# Reading a nanobody interface on a Burkholderia DUF4259 protein, one variant at a time

The target is a DUF4259 domain-containing protein from Burkholderia, and the binder is a nanobody; residues are numbered sequentially along each chain.

Target: MGAWGFEPWGNDESVSWFAKFIKSCNLTMVKDSFDNFNEADEVKYEQIRAACYILQFLAKPYIWQQDEKNGDAKKLLERGVEILGNMINPPNSKWTFLEMWDSEDGIIGSVESQIFELKKCLSEWKA

Starting nanobody: DVQLVESGGGLVQPGGSLRLSCAASESIAGIRLLAWYRQGPGEQRELVAVIFSSGRRIYADSVKGRFTISRDNAKNMVYLLMSNLRPEDTAVYYCNRDVNSPWGQGTQVTVSS

The predicted pose of the binder on its target:
């Protein structure tokens, strides 16, 4: 068994298992959520929040690595940080996420936590 | 592009404290988040702390309760107050706003007895 660490992703057997798991999943819906995002469509905000939650766990170098049909994980993470950021700091009046939630501190805090988790994932990918 | 320059690093004993500074070349008042990262020898860069324009602060589990991030919009400064330092905190520390923004040279923190 090829091994280089004690974590679940620190060996060949576990990494192979993750690769098979990702290929068995239909994750194109995640990529499609980003591709079809439009700030004028309020339904898309919550769809992006759900897609970003999935990314937070799966968009890791040792899991997502070589499955190109689901999209480039680094690009998806960057896009997610951008969209989530604009939702709570709108660049213009077309972004209505805060109005939908009456600018409640709870929803802002939830999105901020998502941004942190995505940036944490992103830092694990090599530049 | 906003340039961010780190300073304040040094050699400190375990249990000691340091305050890192990050000077911005332009106003940071409109920047929605600012962050500190660190990179230890032979390691990947890891996110340490984020401060949002709302004032909310979020930390990596490894530094919670020991590190405090802050920002001073009037001075265009971001700070990282590090206390109860441990040898595993030894790293080059960087501040940044976005993954795609250029990295500065960082500031070296060495925790050694």
């Amino acid at each position: 068994m090829g091994a280089w660490g004690f974590e679940p992703w620190g060996n060949d057997e576990s990494v192979s298992w993750f690769a098979k798991f990702i290929k068995s999943c239909n994750l194109t819906m995640v990529k499609d959520s980003f591709d079809n995002f439009n700030e004028a469509d309020e339904v898309k905000y919550e769809q992006i929040r759900a897609a970003c939650y999935i990314l937070q766990f799966l968009a890791k170098p040792y899991i997502w690595q070589q499955d190109e049909k689901n999209g480039d994980a680094k690009k998806l993470l960057e896009r997610g940080v951008e969209i989530l950021g604009n939702m709570i700091n709108p660049p213009n009046s077309k972004w209505t996420f805060l109005e939908m939630w009456d600018s409640e501190d709870g929803i802002i805090g939830s999105v901020e936590s998502q941004i942190f988790e995505l940036k944490k994932c992103l830092s694990e990918w090599k530049a | 592009d906003v340039q961010l320059v780190e300073s304040g690093g040094g050699l400190v004993q375990p249990g000691g404290s340091l305050r890192l500074s990050c000077a911005a070349s332009e106003s940071i008042a409109g920047i929605r988040l600012l962050a500190w990262y660190r990179q230890g020898p032979g390691e990947q860069r890891e996110l340490v702390a984020v401060i949002f324009s709302s004032g909310r602060r979020i930390y990596a589990d490894s530094v919670k309760g020991r590190f405090t991030i802050s920002r001073d919009n009037a001075k265009n400064m971001v700070y990282l107050l590090m206390s109860n330092l441990r040898p595993e905190d030894t790293a080059v520390y960087y501040c940044n706003r976005d993954v795609n923004s250029p990295w500065g040279q960082g500031t070296q923190v060495t925790v050694s007895s």

Structures and outcomes alike are computed: the direction of each change in binding is a prediction that no measurement has confirmed.

## 1. N100L

Q: The starting design is the current lead. N100 sits in the binder's CDR3. What happens when this polar side chain becomes a greasy one, N100L?

A: The variant is predicted to rank lower, so N100 stays. In the lead, N100 makes only light contact with the target's E78, a helix residue. L100 has no reliably modelled placement, so its contacts can't be read. One possible reason is that leucine cannot offer the polar interactions that asparagine can near a charged glutamate.

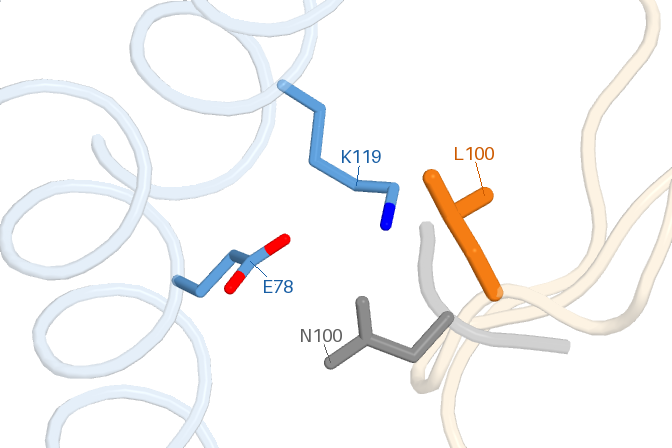
Close-up of N100L, with the old side chain in gray, the new one in orange and target residues E78 and K119 in blue. These views use one predicted model apiece and draw its polar contacts as dashes; the discussion ignores those that don't recur across predictions.

## 2. V50L, N100R

Q: Two substitutions arrive together: V50L in CDR2, which adds a little bulk, and N100R in CDR3, which adds length and positive charge. Where does the pair rank?

A: It is computed to be unfavorable, and the current lead is unchanged. V50 rests against the target's F116, while N100 only grazes E78. Neither L50 nor R100 settles into a dependable modelled position, so the contacts don't explain the drop. Nor can it be assigned to one substitution.

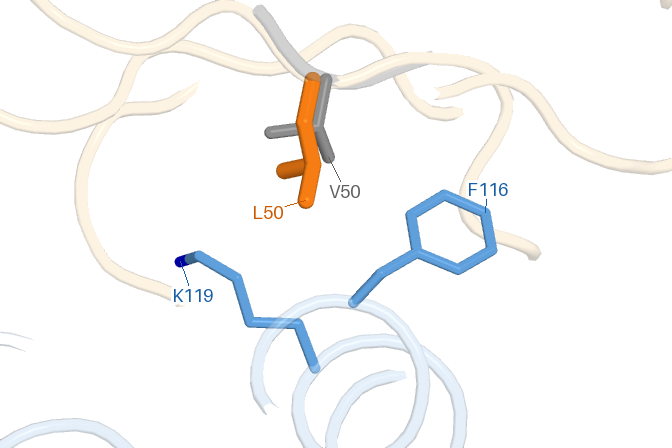
Close-up of V50L, with target residues F116 and K119.

## 3. R32K, L33M

Q: Both substitutions fall in CDR1 and are conservative. R32K keeps the positive charge on a slimmer side chain, and L33M swaps one hydrophobic residue for a more flexible one. Does so mild a pair matter?

A: In the predictions it matters a great deal: the variant ranks far higher and becomes the current lead, carrying K32 and M33 forward. R32 lies against target residues G85 and N89. K32 keeps its contact with N89 and adds hydrogen bonds to N86 and to the backbone of N89. L33 touches K119, and M33 reaches I115 as well. The binder's V50 also gains contact with K119. The slimmer lysine may suit this polar patch better, but the two substitutions aren't separated here.

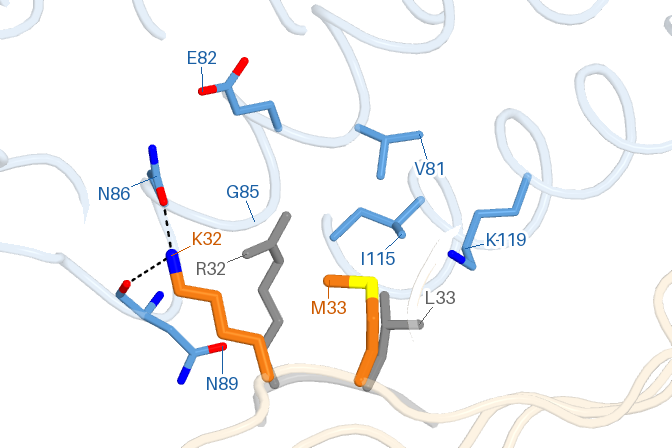
Close-up of R32K and L33M, with target residues V81, E82, G85, N86, N89, I115 and K119.

## 4. F52L

Q: F52 is in CDR2. F52L keeps the side chain hydrophobic but removes its aromatic ring. Is greasiness enough?

A: Apparently not, since the variant is predicted to rank far lower and F52 is retained. F52 lies against the target's E112 and I115, both on helices. L52 has only light contact with I88 and E112. Nearby, the binder's S54 loses its hydrogen bond to E112, and R56 loses the one to the backbone of G109. A likely reason is that leucine is too small to replace the broad ring.

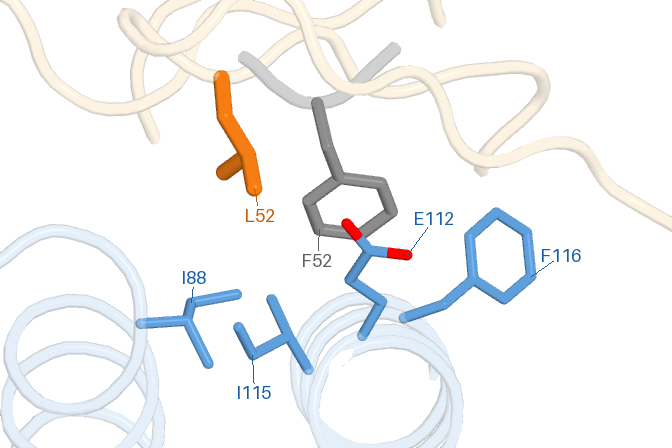
Close-up of F52L, with target residues I88, E112, I115 and F116.

## 5. V50I, Y59T

Q: Here two CDR2 positions change. V50I adds slight bulk to a hydrophobic side chain, and Y59T trades a large aromatic one for a small polar one. How does the pair compare?

A: It ranks about level with the current lead in the predictions, and the lead stays as it was. I50 keeps V50's contacts with the target's F116 and K119. At position 59, tyrosine and threonine alike only brush F116, which may be why losing the ring costs little. The binder's R56 does lose hydrogen bonds to S113 and the backbone of G109, yet the overall prediction barely moves.

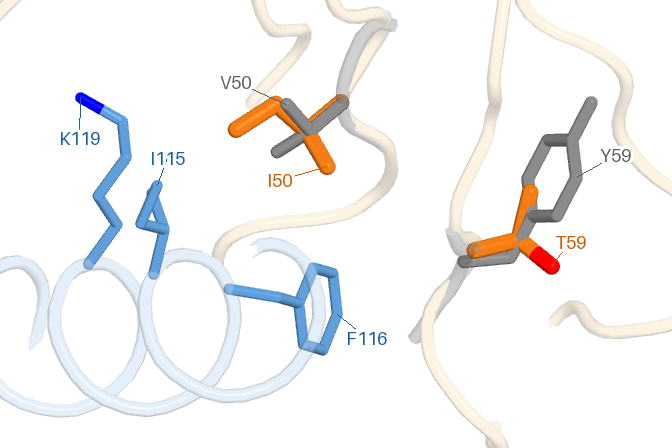
Close-up of V50I and Y59T, with target residues I115, F116 and K119.

## 6. K32R, S54T

Q: K32R returns CDR1 to the arginine of the starting design, and S54T adds a methyl group in CDR2. Both keep the general character of the side chain. Is the pair tolerated?

A: The pair is computed to be strongly unfavorable, and K32 and S54 remain. R32 holds the hydrogen bond to the target's N86 but loses both the contact with N89 and the hydrogen bond to its backbone. T54 keeps S54's hydrogen bond to E112. The visible losses are therefore mostly at position 32, which suggests that the shape of the positive side chain counts as well as its charge. Still, S54T isn't cleared of blame.

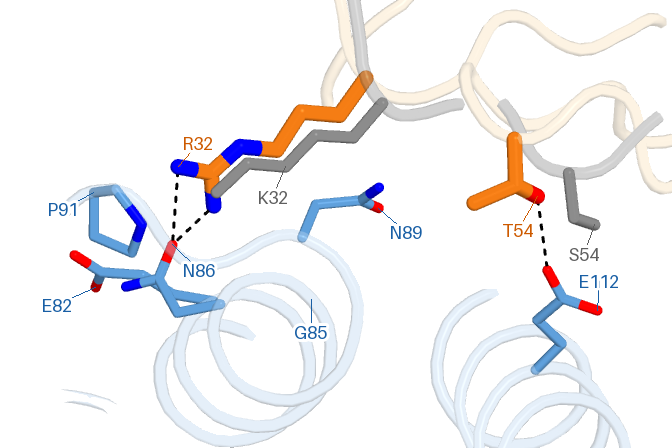
Close-up of K32R and S54T, with target residues E82, G85, N86, N89, P91 and E112.

## 7. R56I, D98Y

Q: R56I replaces a charged CDR2 side chain with a hydrophobic one, while D98Y puts an aromatic residue in place of an acidic one in CDR3. What does the pair do?

A: It ranks far lower by prediction, so both original residues stay. R56 forms a salt bridge with the target's E112, hydrogen bonds to S113 and to the backbone of G109, and lies against G109 and E112. D98 only skims K119. The new residues aren't confidently placed. Isoleucine cannot form a salt bridge, which probably contributes, though D98Y may share the cost.

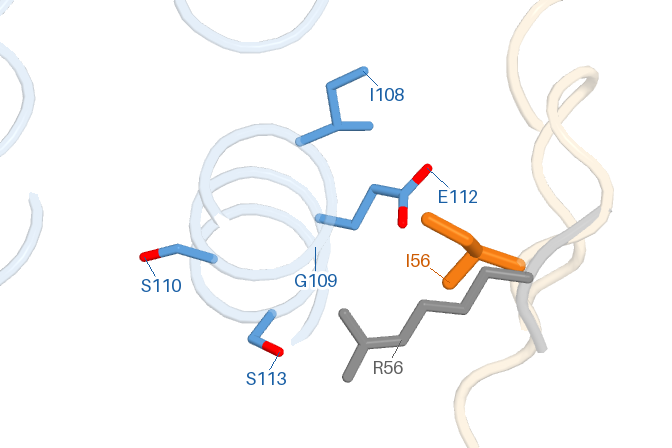
Close-up of R56I, the variant laid onto the earlier design's pose, with target residues I108, G109, S110, E112 and S113.

## 8. F52Y

Q: F52Y keeps the aromatic ring in CDR2 and adds a hydroxyl group. Does the ring alone satisfy this position?

A: No, as far as the model can tell: the variant ranks far lower, and F52 is kept. F52 touches the target's E112 and I115, whereas Y52 has no trustworthy placement. One plausible reading is that the added polar group is unwelcome beside hydrophobic I115.

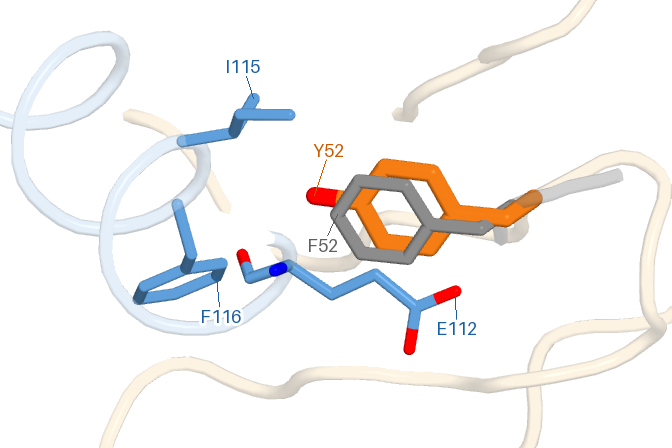
Close-up of F52Y, the variant laid onto the earlier design's pose, with target residues E112, I115 and F116.

## 9. Y59F, R97N

Q: Y59F removes a hydroxyl group in CDR2, and R97N shortens a charged side chain in CDR3. Does the lead change?

A: It doesn't, because the variant is computed to be roughly equal. F59, like Y59, has only slight contact with the target's F116. R97 forms a hydrogen bond to K119 through its own backbone, and N97 shows no lasting target contact. The near tie suggests that neither side chain carries much of the predicted binding.

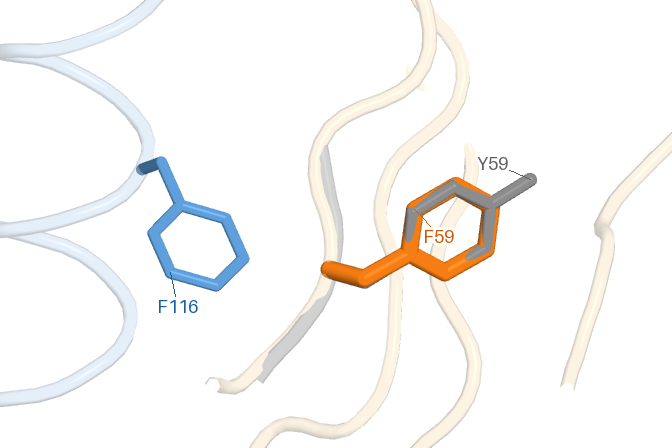
Close-up of Y59F, with target residue F116.

## 10. S54R, I58L

Q: Two more CDR2 positions change. S54R replaces a small polar side chain with a long, positively charged one, and I58L reshapes a hydrophobic one. Where does this variant land?

A: It is predicted to rank higher and becomes the current lead, carrying R54 and L58 forward alongside K32 and M33. S54 has a hydrogen bond to the target's E112. R54 instead makes one to the backbone of I88 and lies against I108. L58 keeps I58's contact with F116 but not the one with E112. Arginine's greater reach probably opens the new contacts, though this trial alone cannot divide the credit.

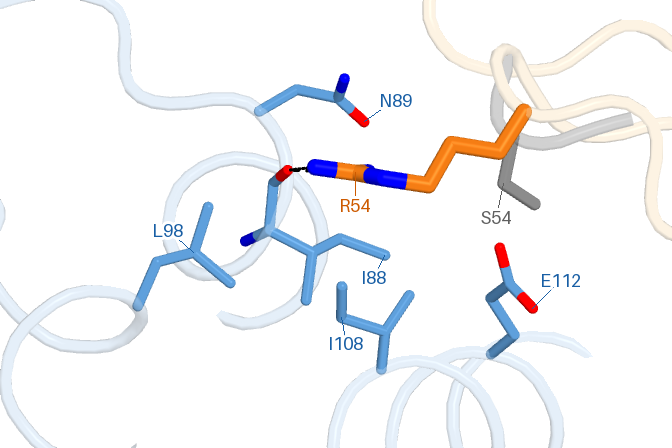
Close-up of S54R, with target residues I88, N89, L98, I108 and E112.

## 11. L58D, V99E

Q: Both substitutions exchange a hydrophobic side chain for an acidic one, L58D in CDR2 and V99E in CDR3. How does the binder respond?

A: The variant ranks far lower in the predictions, and L58 and V99 stay. D58 still touches the target's F116, but E99 swaps V99's contacts with E78 and V81 for one with L122. The binder's R56 also loses its salt bridge with E112. Acidic groups are a poor chemical match for hydrophobic F116 and for negatively charged E78, a likely though unseparated cause.

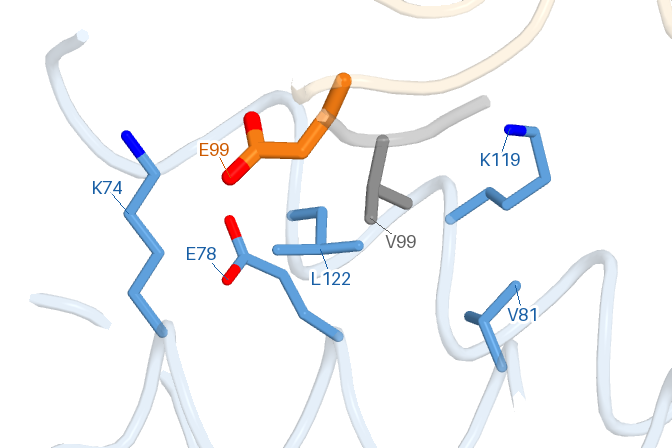
Close-up of V99E, with target residues K74, E78, V81, K119 and L122.

## 12. R54A

Q: R54A trims the long CDR2 arginine to a methyl group and changes nothing else. How much rests on that side chain?

A: A great deal, by prediction: the variant ranks far lower and R54 remains. The hydrogen bond to the backbone of the target's I88 and the contact with I108 both vanish, leaving A54 with a light touch on E112. Alanine is presumably too short and too nonpolar to replace them. As a single substitution, this supports a real share for R54 in the lead's predicted advantage.

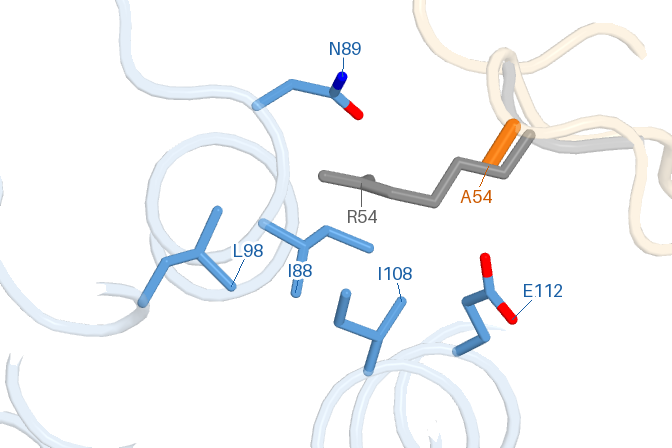
Close-up of R54A, with target residues I88, N89, L98, I108 and E112.

## 13. F52N, R56Y

Q: In CDR2, F52N turns an aromatic side chain into a small polar one, and R56Y turns a charged one into an aromatic one. What is the effect?

A: The pair is computed to be strongly unfavorable, so F52 and R56 are kept. F52's contacts with the target's E112 and I115 are at stake, as are R56's salt bridge with E112 and its hydrogen bonds to S113 and the backbone of G109. Neither new side chain is placed with confidence. The loss of both hydrophobic surface and positive charge may explain the fall, in unknown proportion.

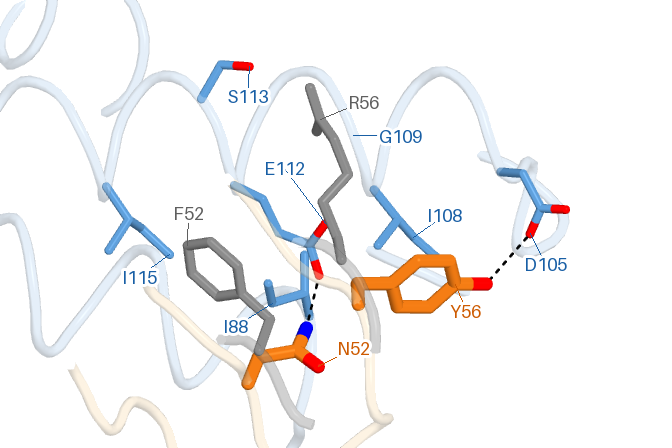
Close-up of R56Y and F52N, with target residues I88, D105, I108, G109, E112, S113 and I115.

## 14. R54T

Q: R54T installs a short side chain that can still form hydrogen bonds. Can it stand in for the arginine?

A: Not according to the model, which ranks it far lower; R54 stays. T54 makes a hydrogen bond to the target's E112 but gives up the one to the backbone of I88 and the contact with I108. The binder's V99 also loses V81. Threonine is probably too short to cover the same ground.

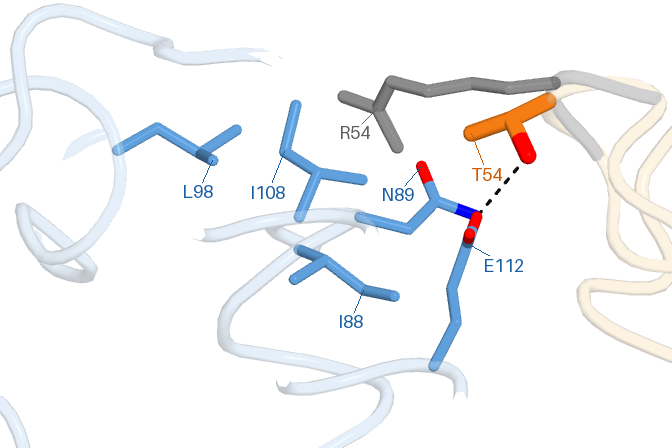
Close-up of R54T, with target residues I88, N89, L98, I108 and E112.

## 15. L58D, N100I

Q: L58D returns, now paired with N100I, which makes a polar CDR3 position hydrophobic. Does the new partner alter the picture?

A: The prediction is again far lower, and the lead holds. L58 lies against the target's F116 and N100 brushes E78, but neither replacement has a dependable position. An acidic group facing an aromatic ring is a likely problem, although N100I may add to it.

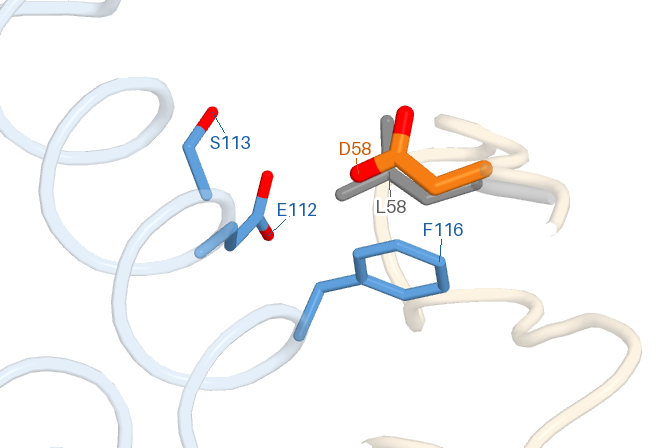
Close-up of L58D, with target residues E112, S113 and F116.

## 16. R54Y, L58F

Q: Both substitutions bring aromatic rings into CDR2: R54Y in place of a charged side chain, L58F in place of a smaller hydrophobic one. Is more ring surface useful?

A: The variant is predicted to rank far lower, and R54 and L58 remain. That is instructive, because some contacts grow: Y54 bonds to and lies against the target's E112, and F58 touches E112 and S113 besides F116. What disappears is R54's link to the backbone of I88 and its contact with I108, along with R56's hydrogen bonds to S113 and the backbone of G109. Tyrosine's lack of positive charge may matter, but the pair isn't separated.

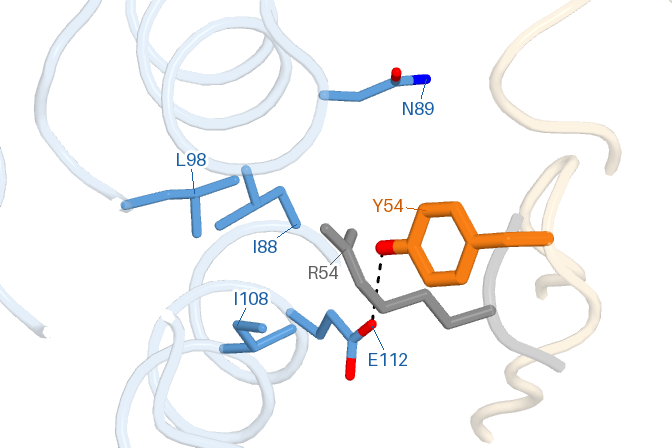
Close-up of R54Y, with target residues I88, N89, L98, I108 and E112.

## 17. S101G

Q: S101 is in CDR3 and has no lasting contact with the target. S101G removes its side chain altogether. Can that register?

A: It does, and the variant is computed to be favorable, becoming the current lead with G101 added to the earlier substitutions. G101 doesn't touch the target either, but the nearby V99 gains contact with the target's E82. Glycine's extra flexibility may help the loop adjust; the contacts alone don't settle it.

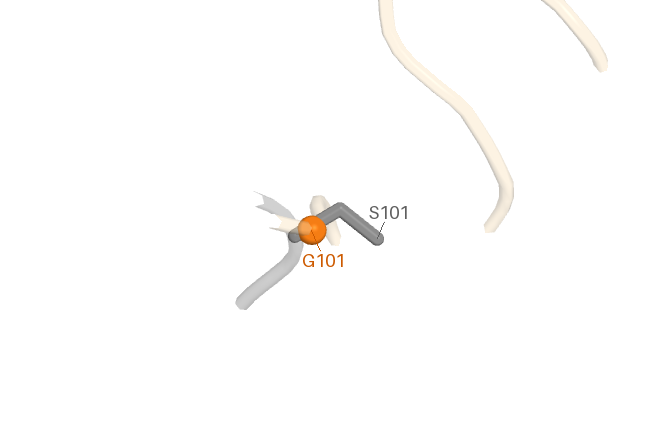
Close-up of S101G, where no target residue is close enough to be drawn.

## 18. S53D, R56A

Q: S53D adds negative charge in CDR2, and R56A removes a positively charged side chain close by. How does the pair fare?

A: It ranks lower in the predictions, so S53 and R56 stay. S53's hydrogen bond to the target's N89 fades to a light touch. A56 loses the salt bridge with E112 and the hydrogen bond to the backbone of G109. R54 shifts, forming salt bridges with D105 and E112 but releasing the backbone of I88. Losing R56's charge beside acidic E112 is a probable cause, with S53D's share unknown.

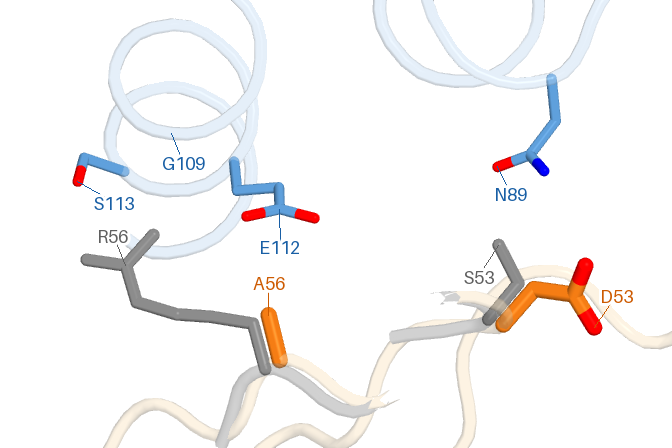
Close-up of R56A and S53D, with target residues N89, G109, E112 and S113.

## The final design

The best design overall is the S101G variant, which combines R32K, L33M, S54R, I58L and S101G. It is predicted to rank far higher than the starting nanobody.

Final nanobody: DVQLVESGGGLVQPGGSLRLSCAASESIAGIKMLAWYRQGPGEQRELVAVIFSRGRRLYADSVKGRFTISRDNAKNMVYLLMSNLRPEDTAVYYCNRDVNGPWGQGTQVTVSS

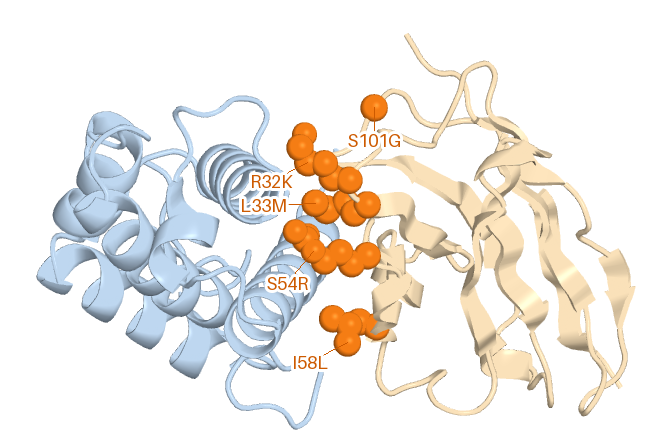
The whole final complex, with the target in pale blue, the binder in pale orange and the side chains that differ from the start as orange spheres.

## What this target wants from a binder

The predictions favor a CDR2 that pairs a hydrophobic ring with positive charge. Position 52 wants phenylalanine against the target's E112 and I115: leucine and tyrosine each fall far behind on their own, and asparagine does so in a pair. Position 54 wants arginine, which reaches I88's backbone and I108. Alanine and threonine fail alone, and a hydrogen bond to E112 is no substitute. Position 56 also appears to want arginine, for its salt bridge with E112, although every replacement there came with a second substitution.

Around F116, the binder does best with modest hydrophobic side chains. Leucine serves at position 58, where aspartate and phenylalanine appear only in losing pairs. Valine or isoleucine seems acceptable at position 50. In CDR1, lysine at 32 and methionine at 33 are favored together, with lysine meeting N86 and N89.

In CDR3, valine at 99 suits the patch around E78, V81 and E82, and an acidic residue there looks risky. Asparagine at 100 is best left alone, and glycine at 101 helps for reasons the contacts leave open. Positions 59 and 97 seem more forgiving. Above all, avoid shortening the key arginines, placing acids against F116 or near E78, and assuming that extra contacts mean stronger predicted binding.